Scientist: A methionine, the only sulfur-bearing residue in the site, lies among helices and short loops on an anti-anti-sigma factor from Georgenia. A nanobody is modelled against that surface.

The target sequence: MSEPIGSVTVRTSPTRSRLVLAGEVDMSLAEELSAAVDNVLALAMPVDVLVRDVTFLDSSGLSKLVRLATSSISRTRLIEPPEFVRFLLEVTRMDEVLDVVEKDPGFPDDDPSPDVVGLGSQRDAV

The starting nanobody: QVQLVESGGGLVQPGRSLRLSCAASGYTSSFDWVAWYRQAPGKQRELVASILGDGYTHYADSVKGRFTISRDNGKNTVYLQMNSLKPEDTAVYYCNVDLLQYWGQGTQVTVSS

Co-folded model of the target and the binder:
Amino acid sequence: MSEPIGSVTVRTSPTRSRLVLAGEVDMSLAEELSAAVDNVLALAMPVDVLVRDVTFLDSSGLSKLVRLATSSISRTRLIEPPEFVRFLLEVTRMDEVLDVVEKDPGFPDDDPSPDVVGLGSQRDAV
Amino acid sequence: QVQLVESGGGLVQPGRSLRLSCAASGYTSSFDWVAWYRQAPGKQRELVASILGDGYTHYADSVKGRFTISRDNGKNTVYLQMNSLKPEDTAVYYCNVDLLQYWGQGTQVTVSS
Repeated sequence: MSEPIGSVTVRTSPTRSRLVLAGEVDMSLAEELSAAVDNVLALAMPVDVLVRDVTFLDSSGLSKLVRLATSSISRTRLIEPPEFVRFLLEVTRMDEVLDVVEKDPGFPDDDPSPDVVGLGSQRDAV
Repeated sequence: QVQLVESGGGLVQPGRSLRLSCAASGYTSSFDWVAWYRQAPGKQRELVASILGDGYTHYADSVKGRFTISRDNGKNTVYLQMNSLKPEDTAVYYCNVDLLQYWGQGTQVTVSS
């Protein structure tokens, strides 16, 4: 069985940015995640983190999310955390620095690709 | 193999201080999460204090201003300075590293007159 690879994707709009995390968010993703956090912080906008597809989160990943939350200009929204992530937030009390959002409100402040109505249009983040 | 050894617990009177230590061996990464939890008899384990890799600290409301978490960068050791101890601080204190992954065996702190 192949192990899932963690990923981080940055989305931006005129009024906010979003990190999309998936898979195993651990030390193997640390450099990419740190760079993504730096990028969104430099934009000086409200930030979302979508975690719906995260399957594992270690202290490296959590630390970078907390750095994002404590350095951001507004409270970072953590969107659709799986149950194990919710448990981690509760036992670490990081729910005090992150706003948990149960349903993705979408990325409504921007439509950078208004003609992207079909399936499968993606840009890989590497 | 990662091992965490807590020390510094004991029986003390209210108003006194204790300093807990947690020595990590076999762990060479940067300590992105280090925390102290405690568990009183019949209660759920609760976070007391944490320190993240960038130096961000968090404290439970019940200990703010009385407890200080710190670490020694060169020794893989974390400390909990506990001042103005109260009977409600009585618990087994556990060191936790790497979120919920590594735990010590605990050290008993008893605050009683």

Numbering runs sequentially along each chain, with no antibody scheme. What does the starting interface look like?

Colleague: The binder's CDR2 lies over target V66, T70, R93 and that methionine, M94. CDR3 covers target D58, S59, L62, F87, L88 and V91, while CDR1 and the framework meet the edges. Every structure and outcome here is computed, and none rests on a binding measurement. Each design is compared with the reference, the best one so far.

Scientist: Take H58Y+D98E. Binder H58 in CDR2 touches target R93 and M94. Binder D98 in CDR3 hydrogen-bonds to target S59, near the like charge of target D58.

Colleague: The pair comes out ahead in the prediction and becomes the reference. Y58 keeps R93, E98 keeps a bond to S59, and binder D54 gains a backbone bond to target S63. Tyrosine may suit arginine's flat end, but neither swap is isolated.

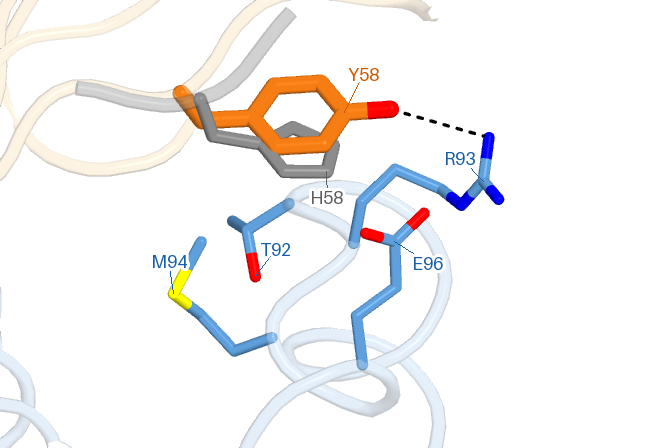
H58Y beside target R93 and M94, with the old side chain gray, the new one orange and target residues blue. Only one of the repeated predictions is pictured each time, with dashes for its possible hydrogen bonds; only those that persist from model to model count as bonds in the text.

Scientist: What about Y58E+L99Y? Binder Y58 rests against target R93, and L99 in CDR3 against target D58, S59 and L62.

Colleague: This is expected to be a much weaker binder, with no reliable pose. Tyrosine may crowd leucine's space, and glutamate may be repelled by nearby target E96.

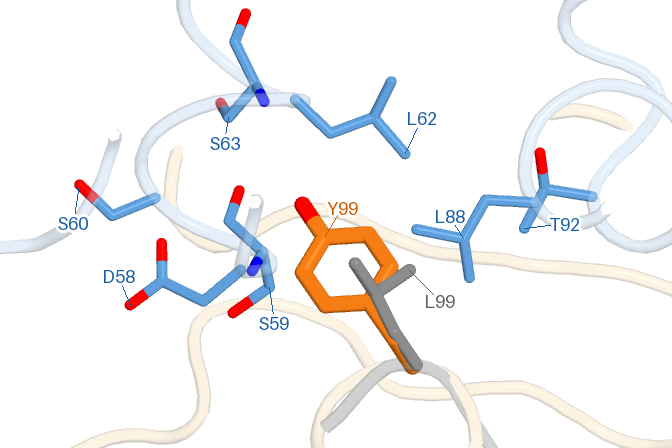
L99Y laid onto the earlier pose, near target D58, S59 and L62.

Scientist: And G53L+Y56G in CDR2? G53 grazes target S63, while Y56 covers target V66, T70 and M94.

Colleague: It falls far behind in the prediction, and its placement is uncertain. Losing the ring probably uncovers a hydrophobic patch, and leucine may not fit where glycine sits.

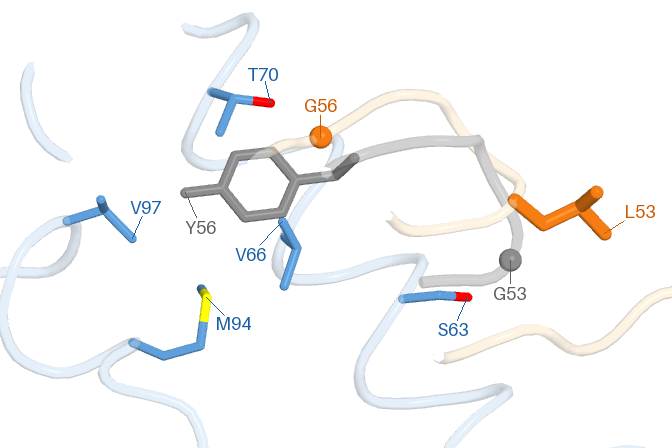
Y56G and G53L near target S63, V66, T70 and M94.

Scientist: In F31H+L100V, CDR1's F31 only brushes target S59, and CDR3's L100 meets target F87 and V91.

Colleague: The swaps are predicted to be very harmful, leaving no dependable pose. Valine may be too short for that greasy surface, though the histidine could contribute.

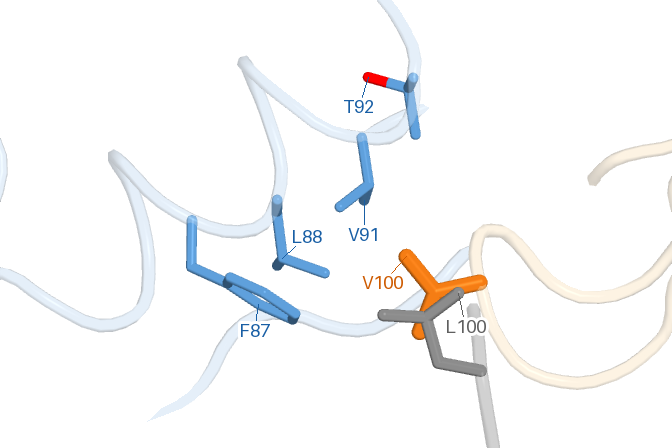
L100V beside target F87, L88 and V91.

Scientist: How does Y56H+L99I fare? Y56 lies on target V66, T70 and M94, and L99 on target D58, S59 and L62.

Colleague: It comes out behind in the prediction. H56 loses T70, and I99 trades D58 and L62 for target L88 and T92. A smaller ring and a differently branched side chain may each fit less closely.

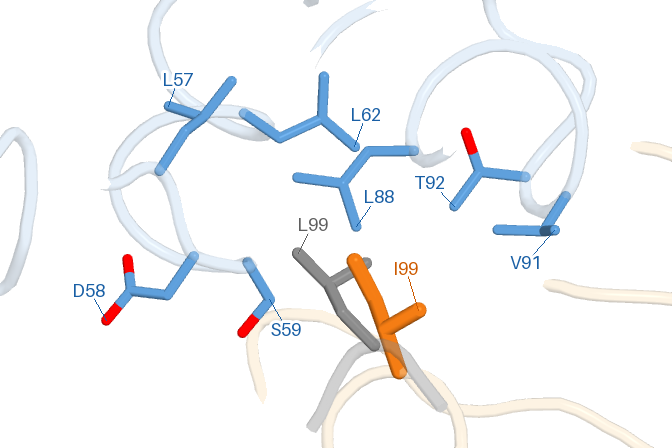
L99I among target D58, S59, L62, L88 and T92.

Scientist: Consider D32L+D54Y+L99K. Binder D32 in CDR1 touches target S59 and S60, with a backbone bond to S59. D54 bonds to target S63 and forms a salt bridge with target R67. L99 meets target D58, S59 and L62.

Colleague: The set is predicted to destabilize the complex greatly, and no trustworthy pose emerges. It removes the salt bridge and puts a charge by hydrophobic L62, either of which could be costly.

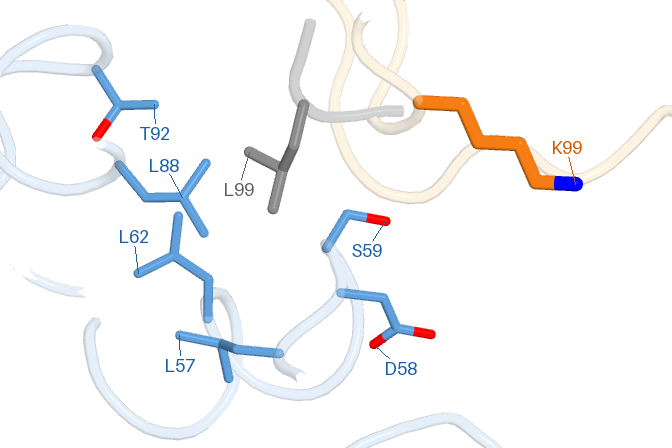
L99K laid onto the earlier pose, near target D58, S59 and L62.

Scientist: What of W33Y+G55V? W33 in CDR1 leans on target T92, and G55 in CDR2 has no lasting contact.

Colleague: This is expected to be a stronger binder, so both swaps carry forward. Y33 keeps T92, V55 reaches target V66 and R67, and binder L52 gains target M94, although D54 loses its bond to S63. Better hydrophobic coverage may explain it, with the credit undivided.

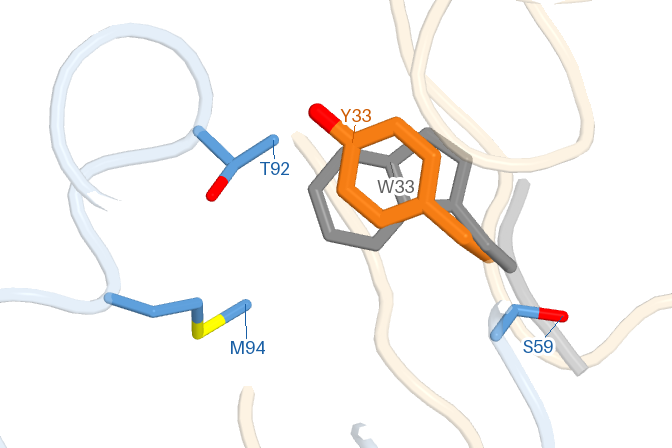
W33Y beside target S59, T92 and M94.

Scientist: Then Y33L+L52I? Y33 touches target T92, and L52 in CDR2 nestles among target L62, S63, V66 and M94.

Colleague: The prediction puts it far behind. L33 still meets T92, but I52 loses L62, and framework Y37 loses its bond to the backbone of target V91. Branching nearer the backbone may keep isoleucine from reaching as deep, though the missing ring could also matter.

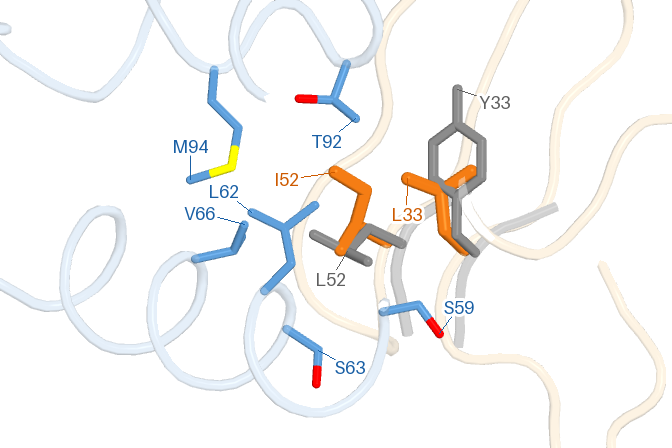
L52I and Y33L near target L62, V66, T92 and M94.

Scientist: With Y58F+E98N, binder Y58 starts against target R93 and E96. E98 bonds to the side chain and backbone of target S59, close to target D58.

Colleague: They are predicted to be harmful. F58 loses E96, and N98 loses the backbone bond. Removing the like charge does not yield a net gain, perhaps because the lost contacts outweigh it.

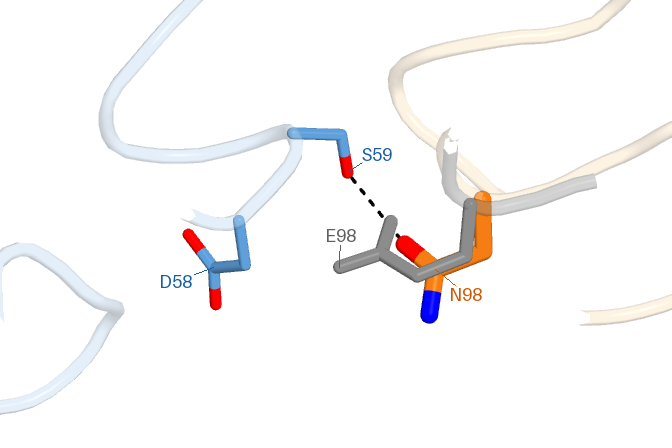
E98N beside target D58 and S59.

Scientist: How about D32T+S50L+L52F? D32 bonds to target S59 and S63, binder S50 skims target T92, and L52 contacts target L62, S63, V66 and M94.

Colleague: A much weaker binder is expected. L50 and F52 both reach T92, but T32 loses the hydrogen bonds, and framework Y37 and L47 let go of target V91 and T92. The added bulk may prop the surfaces apart.

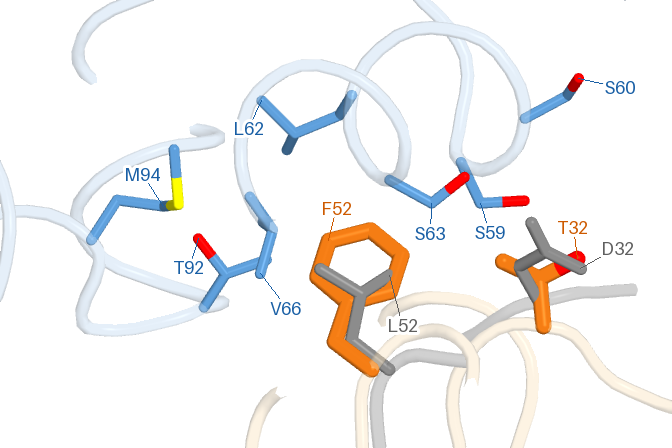
L52F and D32T near target S59, L62, S63 and V66.

Scientist: And V55D+Y58L? V55 touches target V66 and R67, and binder Y58 touches target R93 and E96.

Colleague: The pair is predicted to be harmless, with about the same result, and the reference stays. D55 makes no lasting contact, L58 keeps R93, and binder Y56 picks up target T70. Apparently neither the valine nor this ring is essential.

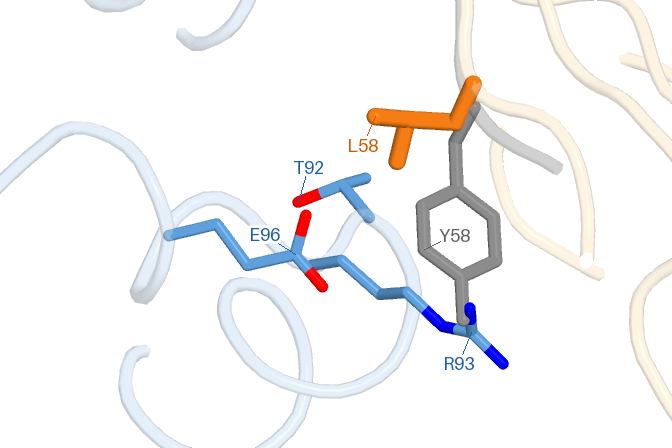
Y58L beside target T92, R93 and E96.

Scientist: Take D32Y+Y56N+L100V. D32 bonds to target S59 and S63, Y56 covers target V66, M94 and V97, and L100 meets target F87, L88 and V91.

Colleague: It lands far behind in the prediction. Y32 reaches target M27 but gives up the hydrogen bonds. N56 retains only V66, and V100 only L88. Shrinking these side chains probably leaves both hydrophobic patches poorly covered.

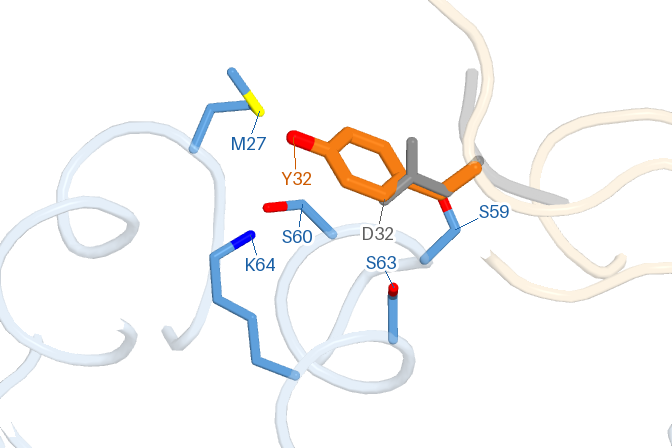
D32Y near target M27, S59, S60 and S63.

Scientist: What about S29G+F31L+Q101R? S29 in CDR1 and Q101 in CDR3 have no persistent contacts, and F31 just grazes target S59.

Colleague: These are predicted to stabilize the complex, making a new reference. None of the new residues holds a contact. Elsewhere, binder L52 gains target T92 and Y56 bonds to the backbone of target R93, while D32, Y37 and L47 lose contacts. The loops may settle differently, but the contacts give no clear explanation.

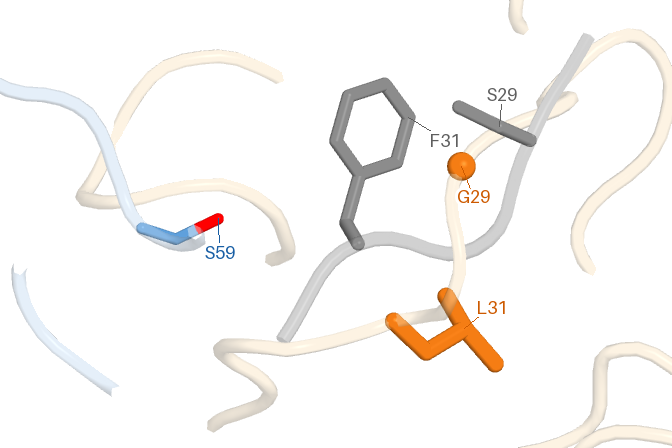
F31L and S29G, with target S59.

Scientist: In Y33I+Y56D, Y33 leans on target T92. Y56 spans target V66, R93, M94 and V97 and bonds to R93's backbone.

Colleague: The prediction finds this very harmful and cannot place the binder with confidence. A short, charged aspartate probably suits that hydrophobic patch poorly, and the ring at 33 goes too.

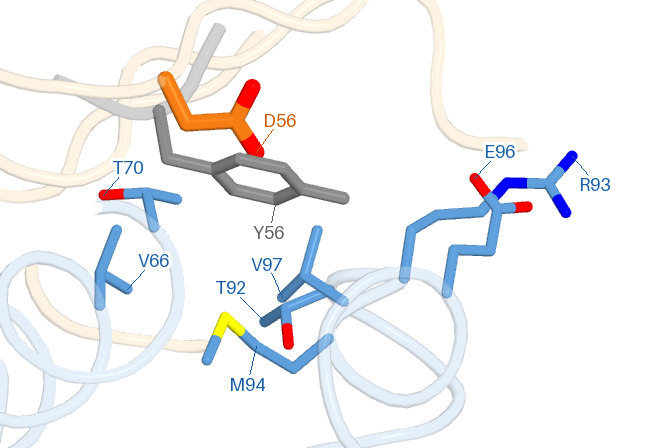
Y56D near target V66, R93, M94 and V97.

Scientist: And L52P+Y58Q? L52 sits among target L62, S63, V66, T92 and M94, and binder Y58 against target R93.

Colleague: It comes out far behind in the prediction. Q58 bonds to R93's backbone and to target E96, but P52 keeps only V66 and M94, and Y56 loses R93. The new bonds likely cannot repay a half-emptied hollow or a constrained loop.

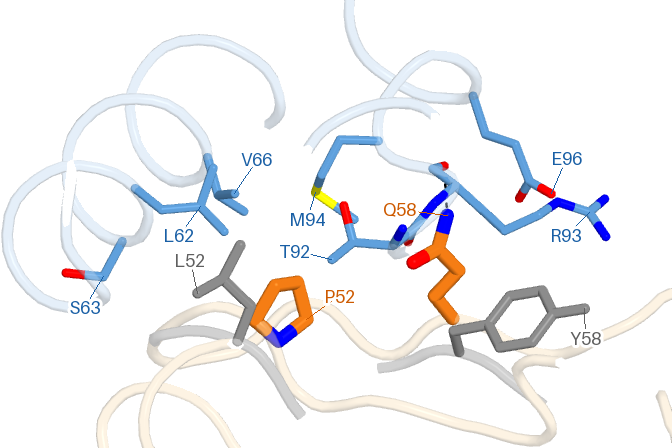
L52P and Y58Q near target L62, V66, R93, M94 and E96.

Scientist: How does Y33W+Y56R+Y58H do? Y33 touches target T92, Y56 covers target V66, R93, M94 and V97, and binder Y58 meets R93.

Colleague: It is expected to be a weaker binder. W33 adds M94 and H58 keeps R93. R56 holds V66, M94 and V97 and forms a salt bridge with target E96, but loses the bond to R93. Arginine's long stem may partly replace the ring, though the reversions at 33 and 58 cloud the comparison.

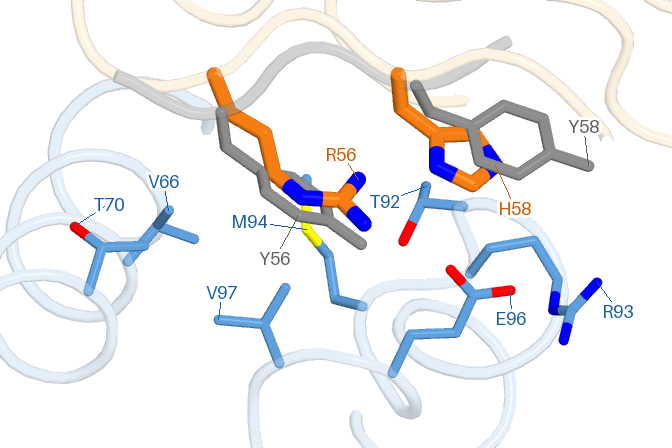
Y56R and Y58H near target V66, R93, M94 and E96.

Scientist: Consider Y56S+Y58F+L99R. Y56 lies across target V66, R93, M94 and V97, binder Y58 on R93, and L99 on target D58, S59 and L62.

Colleague: The swaps are predicted to destabilize the complex severely, with the pose unresolved. Serine probably covers too little, and arginine may fit leucine's place badly despite the neighboring acid.

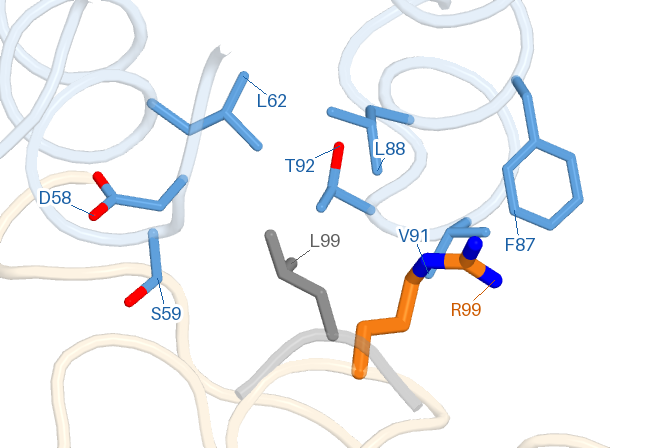
L99R laid onto the earlier pose, near target D58, S59 and L62.

Scientist: What of Y33E+Y56F+Y58F? These tyrosines touch, respectively, target T92, the patch around M94, and R93, whose backbone also bonds to Y56.

Colleague: The design trails far behind in the prediction, and the pose shifts. E33 bonds to target S63, F56 moves to target E96 and V97, and F58 meets R93 and E96. The missing hydroxyl at 56 or the new charge at 33 could drive the shift.

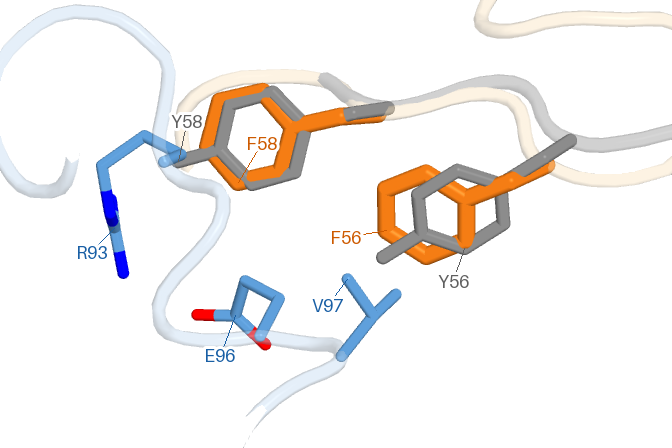
Y56F and Y58F near target R93, E96 and V97, with the old binder laid onto the new pose.

Scientist: And L52Y+Y56V? L52 contacts target L62, S63, V66, T92 and M94, and Y56 contacts target V66, R93, M94 and V97.

Colleague: A far weaker binder is expected, without a credible pose. Tyrosine may overfill the hollow at 52 while valine leaves the neighboring patch exposed.

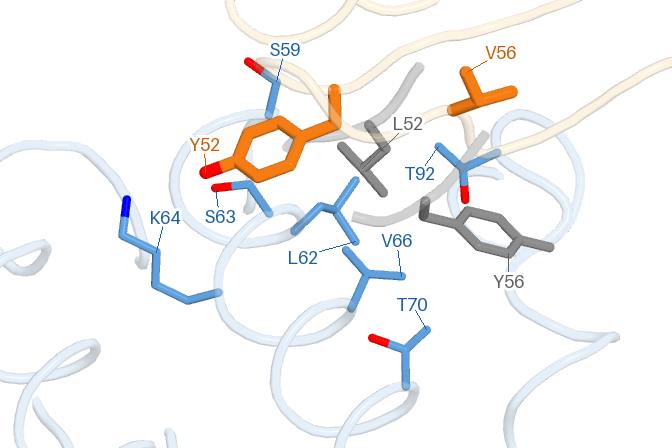
L52Y and Y56V laid onto the earlier pose, near target L62, S63, V66 and T70.

Scientist: Which design is best overall?

Colleague: The one carrying S29G+F31L+W33Y+G55V+H58Y+D98E+Q101R. It comes out far ahead of the start in the prediction, with a confidently modelled interface.

Its sequence: QVQLVESGGGLVQPGRSLRLSCAASGYTGSLDYVAWYRQAPGKQRELVASILGDVYTYYADSVKGRFTISRDNGKNTVYLQMNSLKPEDTAVYYCNVELLRYWGQGTQVTVSS

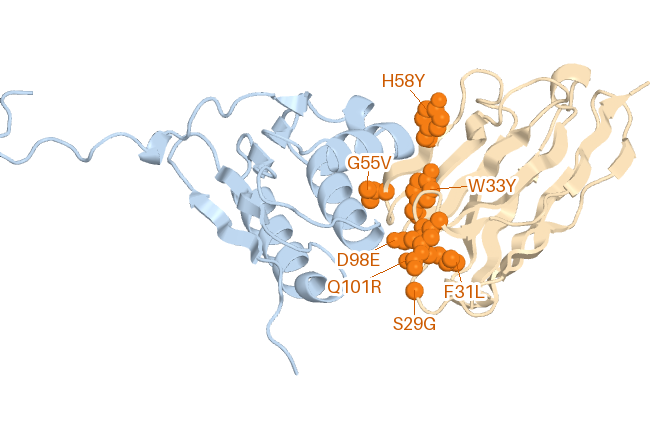
The whole final complex, target pale blue and binder pale orange, with side chains changed from the start as orange spheres.

Scientist: So what does this target want from a binder?

Colleague: The predictions favor well-fitted hydrophobic side chains, with hydrogen bonds at their edges. Binder L52 fills the hollow by target L62, V66 and M94. Y56 covers target V66, M94 and V97 and bonds to R93's backbone. L99 meets target L62, and L100 meets target F87 and V91. Every design replacing any of these falls behind in the prediction, though always alongside other swaps.

Around that core, they favor an aromatic at 33 against target T92, and acidic D32 and E98 by target S59. Binder positions 55 and 58 look more forgiving, with tyrosine or leucine able to rest on target R93. They argue against shrinking or charging 56, shortening 100, reshaping 52, putting a ring or charge at 99, and trading hydrophobic coverage for an extra hydrogen bond or salt bridge.